Target: tubulin/FtsZ GTPase domain-containing protein from Arcobacteraceae.

Target sequence: MKKVTIIGLGGAGINFLNYLRKKELKNLDLKLLPIEDENIDKNLIEKEIIKDSKVFVVFGVGSNIEKYLLLSDILNQLNLISSYIVLKPFSFEAKTKLQQFENIVEKFKDKSLKIIENDIIQSLGDNLSIKDGFENIDNEIFEFIKLELSKS

Starting minibinder sequence: MSEETKEKIFKRAKEFKKKVEKEGLMPPEELKKINDKFMKKAIDILTKEFEGEELNEYKINVLALLVLILASLQ

Predicted structure:
């Protein structure tokens, strides 16, 4: 049975965990670990994470990137194979947020990083369902995780 | 959708509008067109599909950002 830990970091990451709790995931030793941005603690992570599990970290872009780097350092110290999934900010968000996204891409270039574009705005132009837009983003994250797990 | 949730989205959209203005991301002339009436109308449109649903902070933030876009289109 595959051992998997999925960390939802911050509001966007925790939202994905809520989506995932509605899914039926069989044949996995699975831990869903919600972490608020200000509560990154090595001792807590080491205690809660499934030993020797494959780790996925889902997060959006905050005001600074130090928390994401801290978490990646903790996972490296625990010798855990980790994949990172970042939601790219909308193009109309603040410049500082878009700059932090570019900093994440640069700092994580030697890591497994999947970029999910947050393009719900196309739904406004076509009068498509906004609710479907949120679910498409969550499903894209879910499909990536399933693909990565199938590679083992 | 509860009026409390709509008011929360409205407040959040006003906060984001101030950030857009401070960062210079939209021409002042277009930004001034985004008023409370247009934002409240946008909220009603965008939240229609979520009737009876509880929205978390992430969804509230995304909807608040989309309120600004929809309100700017008149």
């Amino acid at each position: 049975m595959k051992k998997v830990t999925i960390i939802g970091l911050g509001g966007a990451g925790i939202n994905f965990l809520n989506y995932l709790r509605k899914k039926e995931l069989k044949n996995l030793d699975l831990k869903l670990l919600p972490i608020e941005d200000e509560n990154i603690d090595k001792n807590l992570i080491e205690k809660e994470i499934i030993k020797d599990s494959k780790v996925f970290v889902v997060f959006g872009v905050g005001s600074n990137i130090e928390k994401y780097l801290l978490l990646s350092d903790i996972l490296n110290q625990l010798n855990l194979i980790s994949s990172y999934i970042v939601l790219k900010p909308f193009s109309f968000e603040a410049k500082t947020k878009l700059q932090q996204f570019e900093n994440i891409v640069e700092k994580f270039k030697d890591k497994s990083l999947k970029i999910i574009e947050n393009d719900i705005i196309q739904s406004l132009g076509d009068n498509l369902s906004i609710k479907d837009g949120f679910e498409n983003i969550d499903n894209e994250i879910f499909e990536f995780i399933k693909l990565e797990l199938s590679k083992s | 959708m509860s009026e409390e949730t709509k008011e929360k989205i409205f407040k959040r959209a006003k906060e984001f509008k101030k950030k857009v203005e401070k960062e210079g991301l939209m021409p002042p002339e277009e930004l001034k067109k985004i008023n409370d009436k247009f934002m409240k109308k946008a909220i009603d449109i965008l939240t229609k599909e979520f009737e009876g649903e509880e929205l978390n902070e992430y969804k509230i933030n995304v909807l608040a950002l989309l309120v600004l876009i929809l309100a700017s289109l008149q």

All structures here are computed, and every effect on binding is a prediction drawn from them rather than a measurement.

## Mutant 1

The binder swaps L25E + E53Q + Y58I + K59W decrease predicted affinity relative to the starting design, which remains the baseline. In that design, binder L25 touches target A94 and K95, and E53 forms a salt bridge with target K131. On binder helix 4, Y58 lies against target G11, A12, N15, L87 and F134, and K59 also meets F134. The mutant cannot be placed reliably on the target. Losing the salt bridge and the broad aromatic ring may both contribute, but the swaps are not separated.

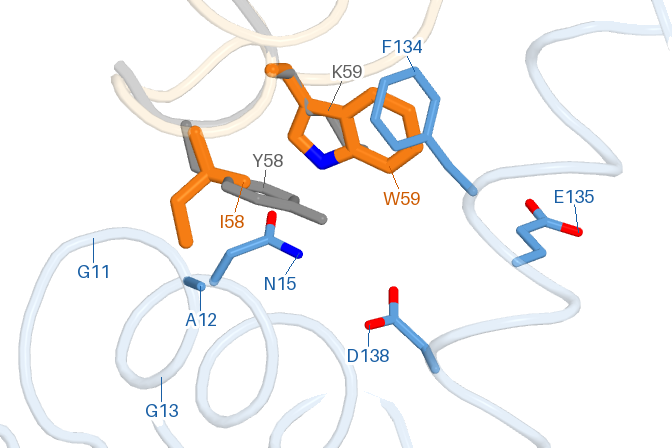
Y58I and K59W, overlaid on the baseline pose near target G11, A12, N15 and F134, with old side chains in gray, new ones in orange and target residues in blue. Only one of the repeated predictions is pictured each time, with dashes for its possible hydrogen bonds; some don't hold up in repeat predictions, and the text doesn't count them.

## Mutant 2

F16K + E49D is predicted to boost binding and becomes the baseline. Binder position 16, in helix 1, has no persistent contact with the target as either residue. In a binder loop, the shorter D49 keeps the hydrogen bond to target S129 but gives up those that E49 makes to the backbone of target I130 and K131. Binder E23 also leaves target A94. These losses do not explain the gain, which could come from either swap.

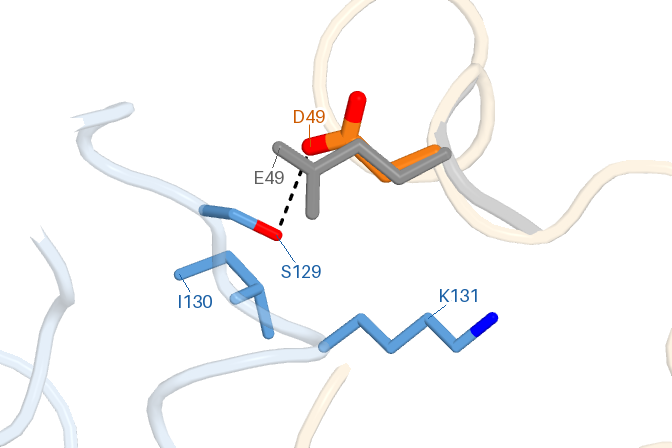
E49D beside target S129, I130 and K131.

## Mutant 3

V62F ranks lower and is dropped. Binder V62, on helix 4, sits against the rings of target F90 and F134, whereas the mutant has no dependable bound model. Phenylalanine is also hydrophobic but much larger, so crowding is the likely cause.

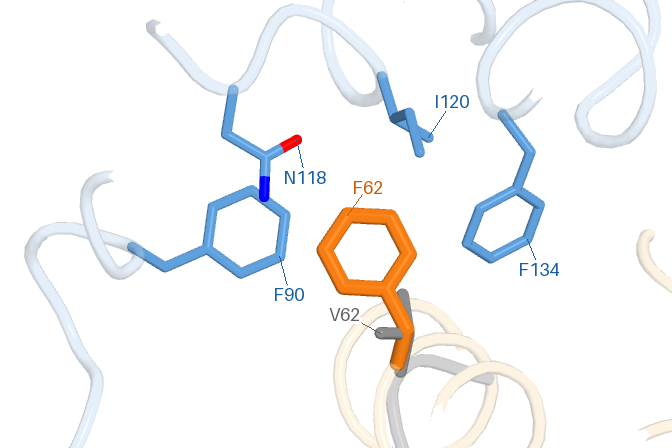
V62F with target F90, N118, I120 and F134.

## Mutant 4

With L25E + L46R + D49Y + F50Y, predicted binding is greatly reduced, and the baseline stands. Binder L25 normally touches target A94, L46 on helix 3 contacts target I130, D49 hydrogen-bonds to target S129, and F50 rests against target I130, K131 and F134. The mutant's placement is uncertain. It adds charged or polar groups at largely nonpolar contacts and removes a hydrogen-bonding carboxylate, any of which might be costly.

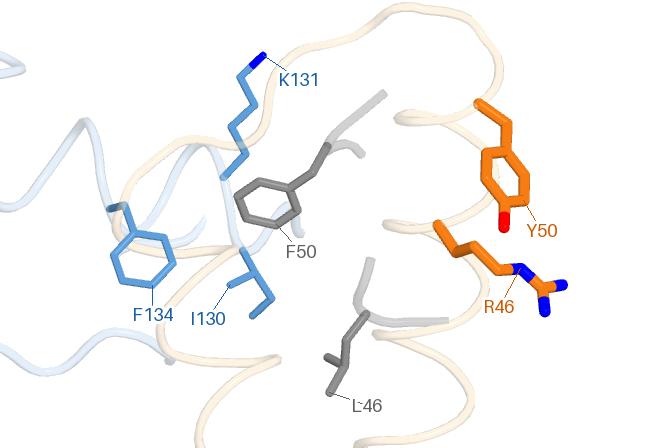
F50Y and L46R, overlaid on the baseline pose beside target I130, K131 and F134.

## Mutant 5

K19Y + L25M + V62A + L63V is predicted to diminish binding and is not kept. Binder Y19 makes fuller contact with target A94 than the lysine does, M25 adds target E93, and V63 engages target I130. A62 still meets target F90 and F134, though with a smaller side chain. Elsewhere, binder E53 trades its salt bridge with target K131 for one with target K22, and the hydrogen bond to target N15 passes from binder N56 to K59. This rearrangement or a looser fit at 62 may outweigh the new contacts.

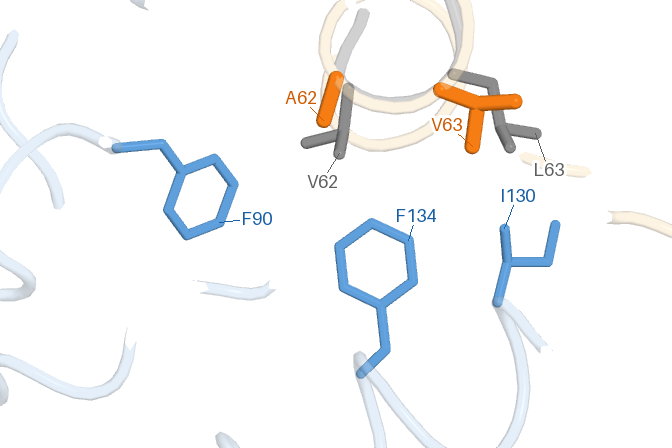
V62A and L63V with target F90, I130 and F134.

## Mutant 6

E21K greatly increases predicted affinity and is carried forward. Neither the glutamate nor the lysine at this helix 1 position holds a lasting contact with the target. The only contact change is that target I121 meets binder I69 instead of L66, which hardly explains so large an effect. The charge reversal may act indirectly, through the binder's own fold or longer-range electrostatics.

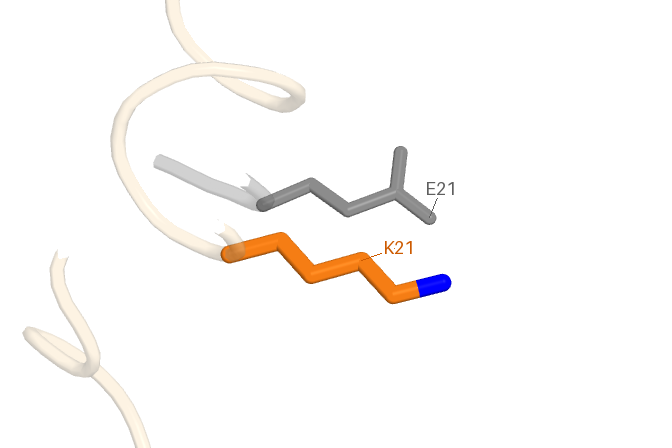
E21K, with no target residue close enough to be drawn.

## Mutant 7

Y58I + K59M ranks far lower, leaving the baseline in place. Binder Y58 covers target G11, A12, N15 and F134, with K59 also against F134, but no reliable complex emerges for the mutant. As in mutant 1, isoleucine probably cannot cover the surface that a flat ring does, although position 59 changes in both cases.

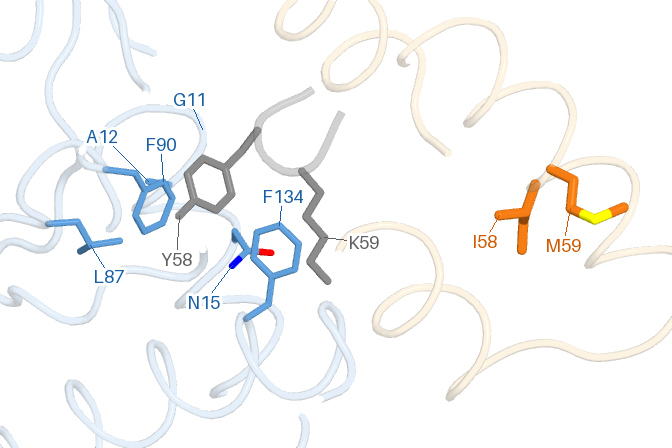
Y58I and K59M, overlaid on the baseline pose near target G11, A12, N15, L87, F90 and F134.

## Mutant 8

V62F, now in the baseline containing E21K, sharply decreases predicted affinity and is again discarded. The valine's contacts with target F90 and F134 once more give way to an uncertain placement. The same direction of effect in both backgrounds supports a size limit at binder position 62.

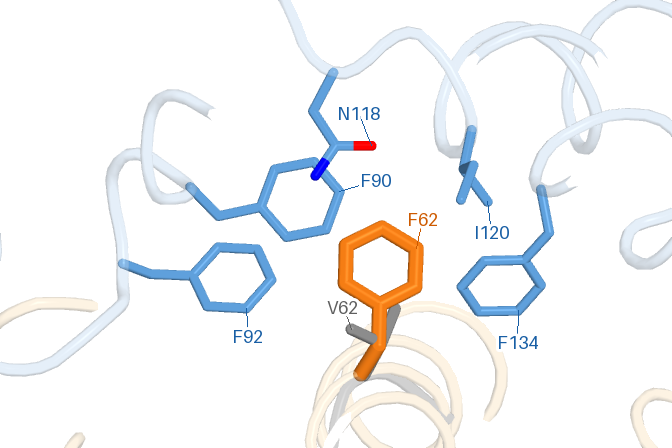
V62F among target F90, F92, N118, I120 and F134.

## Mutant 9

Predicted binding is strongly reduced by K19E + Y58W, so the baseline is retained. Binder W58 keeps the tyrosine's contacts with target G11, A12, N15 and F134 and adds L87. Binder E19 reaches target A94, which K19 does not steadily do. Hydrogen bonds appear from binder N56 to the target G11 backbone and from K59 to target N15, while binder L66 loses target F92. These mostly added contacts do not account for the decline. The charge reversal in helix 1 is a possible cause, but it is not tested alone.

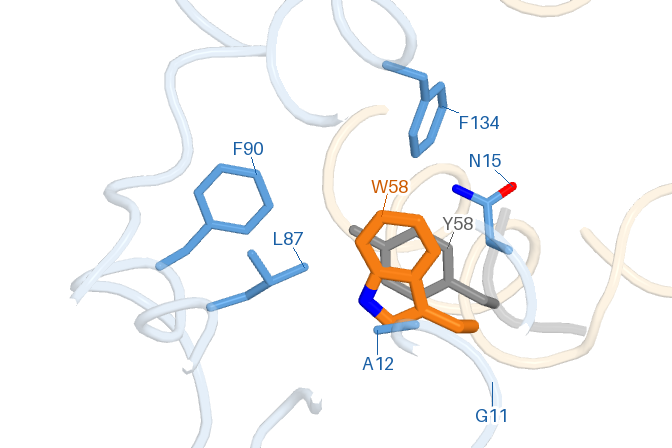
Y58W with target G11, A12, N15, L87, F90 and F134.

## Mutant 10

Y58W + K59Q + L63M + L65D, all on helix 4, ranks higher, and the full set enters the baseline. Binder W58 extends the tyrosine's footprint to target L87 and F90. Q59 keeps the contact with target F134 and hydrogen-bonds to target N15, while M63 reaches F134 as well as target I130. Binder N56 gains a hydrogen bond to the target G11 backbone. D65 still touches target F92 but brings a negative charge close to target E93. Fuller nonpolar contact and the added hydrogen bonds plausibly offset that repulsion, though no single swap can be credited.

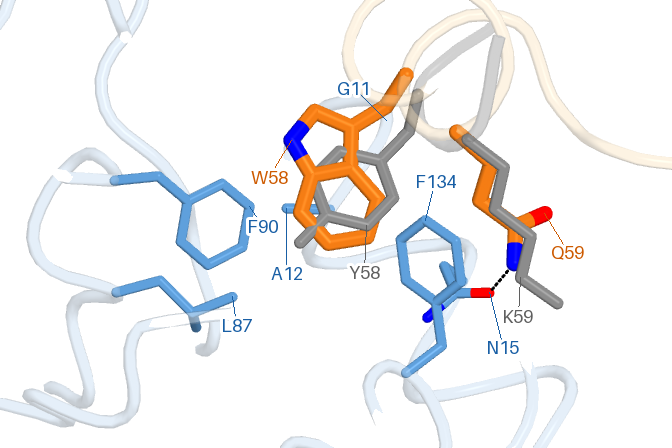
Y58W and K59Q with target G11, A12, N15, L87, F90 and F134.

## Mutant 11

L46A leaves predicted binding essentially unchanged and is not adopted. Binder L46 lies against target I130, which the alanine only grazes. Binder L66 gains target I121, and M63 loses target F134. The leucine's contact therefore seems to contribute little, or to be readily compensated.

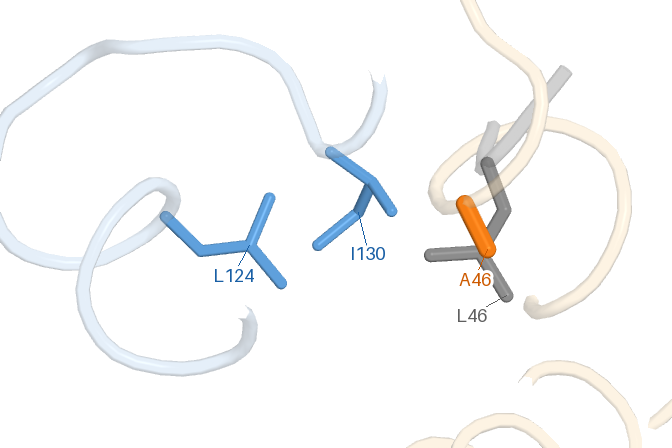
L46A near target L124 and I130.

## Mutant 12

F50N is predicted to diminish binding severely and is set aside. In the baseline, this binder loop residue rests against target K131, where its ring can cover the nonpolar part of the lysine side chain. With a small, polar asparagine, the binder has no well-defined position on the target. The effect is large for so limited a contact, suggesting that F50 may also support the shape of the loop.

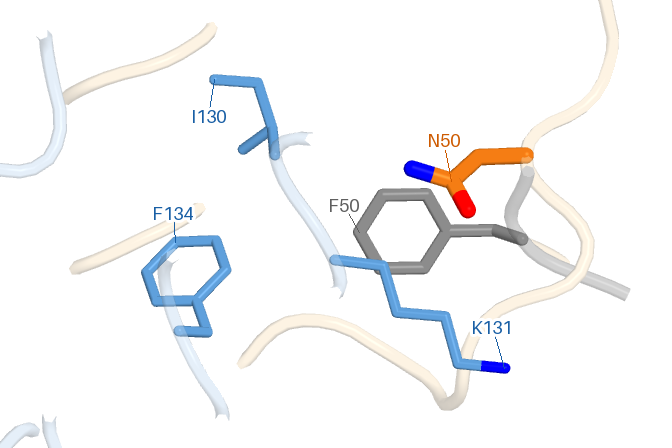
F50N, overlaid on the baseline pose beside target I130, K131 and F134.

## Mutant 13

For F50Y + Q59T + L66Y + I69K, predicted affinity decreases steeply, and the baseline holds. Before the swaps, binder F50 contacts target K131, Q59 hydrogen-bonds to target N15, L66 touches target F92 and I130, and I69 also meets F92. The mutant's bound arrangement is unresolved. Threonine may be too short to reach N15, and a bulky tyrosine and a charged lysine may suit the nonpolar surface around F92 poorly. F50Y, shared with mutant 4, is also suspect.

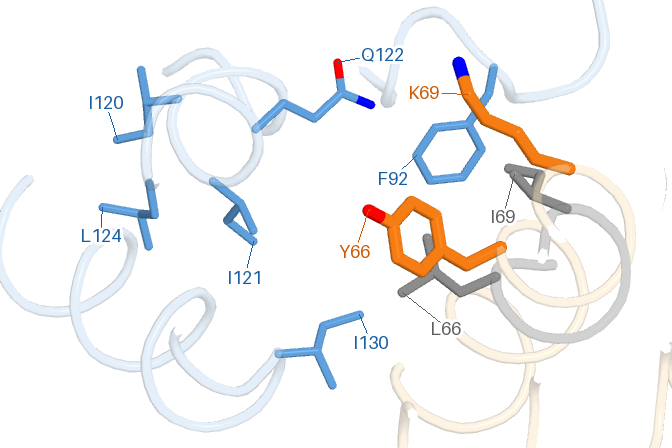
L66Y and I69K near target F92, I120, I121, L124 and I130.

## Mutant 14

E53D + W58Y ranks lower and is not carried forward. Binder D53 preserves the salt bridge with target K131. Y58 retains target G11, A12 and N15 but loses the tryptophan's contacts with L87, F90 and F134. Binder N56 moves its hydrogen bond from the target G11 backbone to N15. The smaller aromatic footprint is the likelier cause, although the shortened acid may contribute.

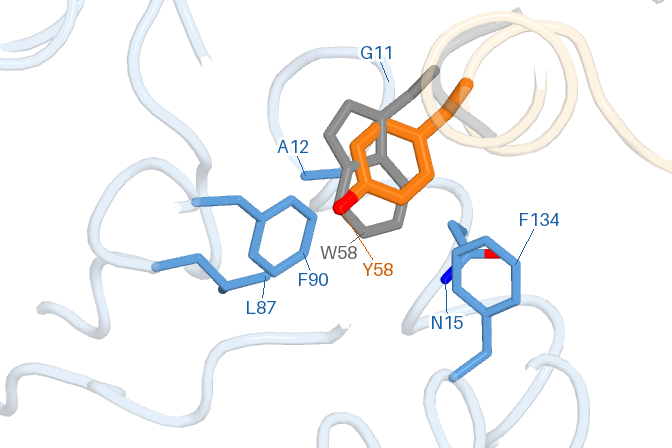
W58Y with target G11, A12, N15, L87, F90 and F134.

## Mutant 15

F50I + M63H greatly reduces predicted binding, and the baseline is kept. Binder F50 normally meets target K131 and M63 lies against target I130 and F134, but the mutant yields no trustworthy complex. Isoleucine preserves hydrophobicity without the flat ring, while histidine puts a polar ring against nonpolar partners. Either could be responsible.

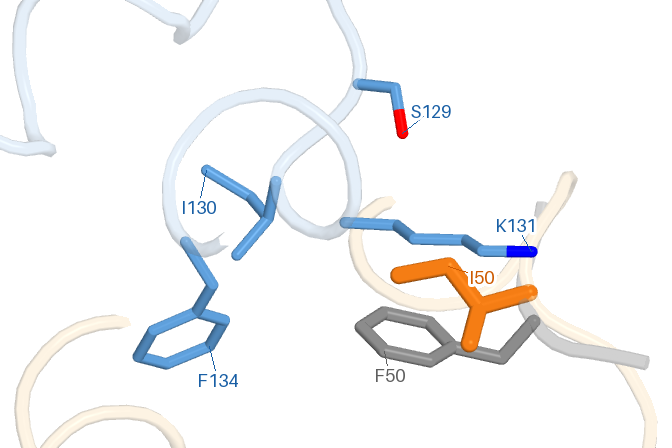
F50I, overlaid on the baseline pose near target S129, I130, K131 and F134.

## Mutant 16

L66G ranks far lower and is discarded. Binder L66 bridges target F92 and I130, whereas glycine maintains no contact with the target. The swap probably leaves a gap in the hydrophobic interface, and glycine's flexibility may also destabilize helix 4.

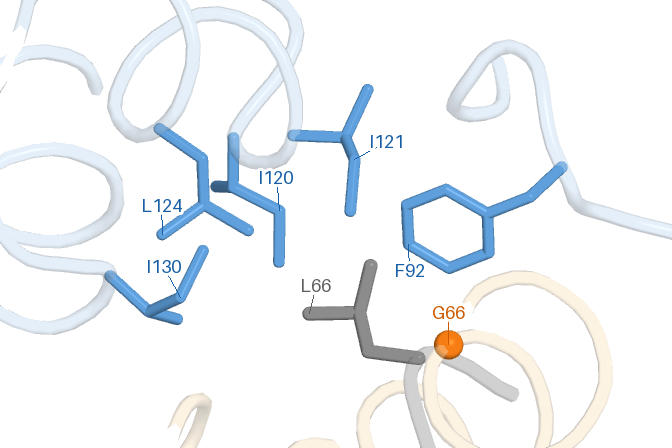
L66G near target F92, I120, I121, L124 and I130.

## Mutant 17

L46R + D65V is predicted to diminish binding substantially and is not retained. Binder R46 still touches target I130. V65 removes the like-charge pairing with target E93 but contacts target F90 instead of F92, and the binder shifts. Binder E23 and L25 gain contacts around target A94 and K95, while W58 loses target F90 and the hydrogen bonds from N56 and Q59 disappear. This displacement may cost more than relieving the repulsion gains, but it is unclear which swap drives it.

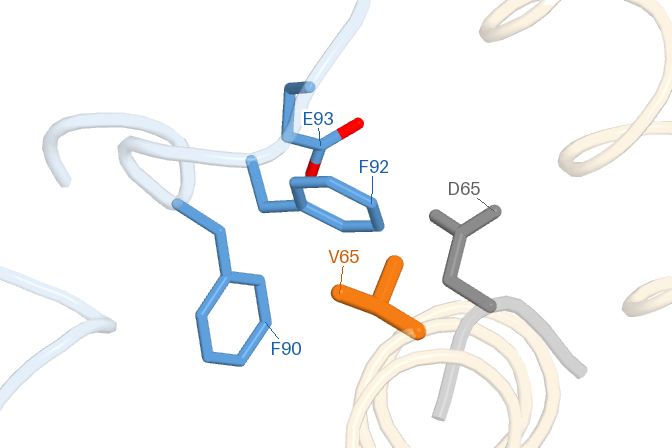
D65V beside target F90, F92 and E93.

## Mutant 18

With W58V, predicted affinity decreases markedly, so the baseline is unchanged. Binder W58 spans target G11, A12, N15, L87, F90 and F134, whereas valine reaches only G11. This isolated swap supports the inference from the isoleucine mutants that a small branched side chain cannot cover the site.

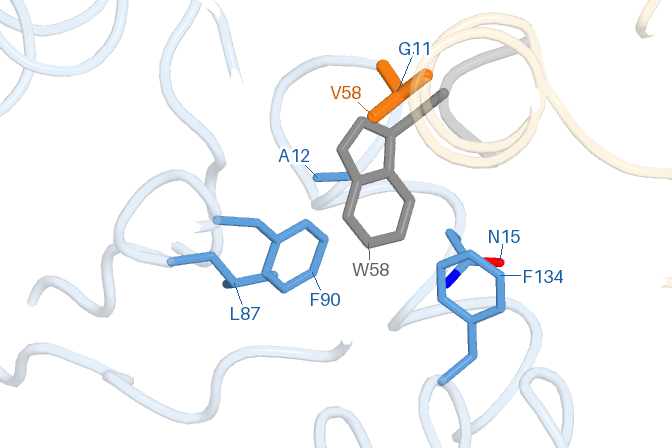
W58V with target G11, A12, N15, L87, F90 and F134.

## Final design and target preferences

The best design is mutant 10, which carries F16K + E21K + E49D + Y58W + K59Q + L63M + L65D. It ranks far higher than the starting design, and its interface is modeled with confidence.

Final sequence: MSEETKEKIFKRAKEKKKKVKKEGLMPPEELKKINDKFMKKAIDILTKDFEGEELNEWQINVMADLVLILASLQ

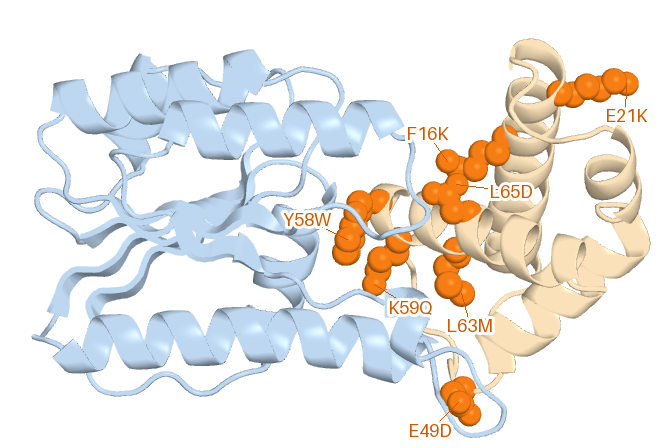
The final complex, with the target in pale blue, the binder in pale orange and side chains that differ from the start as orange spheres.

The predictions favor a binder whose helix 4 covers the target's nonpolar surface around F90, F92, I130 and F134. Binder position 58 calls for a large aromatic side chain that also reaches target G11, A12, N15 and L87. Tryptophan serves in the best design, though it does not improve every combination. Position 62 suits a compact hydrophobic residue such as valine, and 66 a leucine against target F92 and I130. M63 and I69 complete this face, but neither is tested alone.

Around that core, the favored design keeps F50 against target K131, an acid at 53 for the salt bridge to that lysine, and hydrogen bonds from binder D49, N56 and Q59 to target S129, the G11 backbone and N15, respectively. Lysine is favored at binder position 21 despite making no steady contact. Position 46 tolerates alanine, and D65 is accommodated near target E93 without evidence that it helps by itself.

The predictions argue against small branched residues at 58, phenylalanine at 62, glycine at 66 and asparagine at 50. Tyrosine or isoleucine at 50 and arginine at 46 also warrant caution, although they appear only alongside other swaps.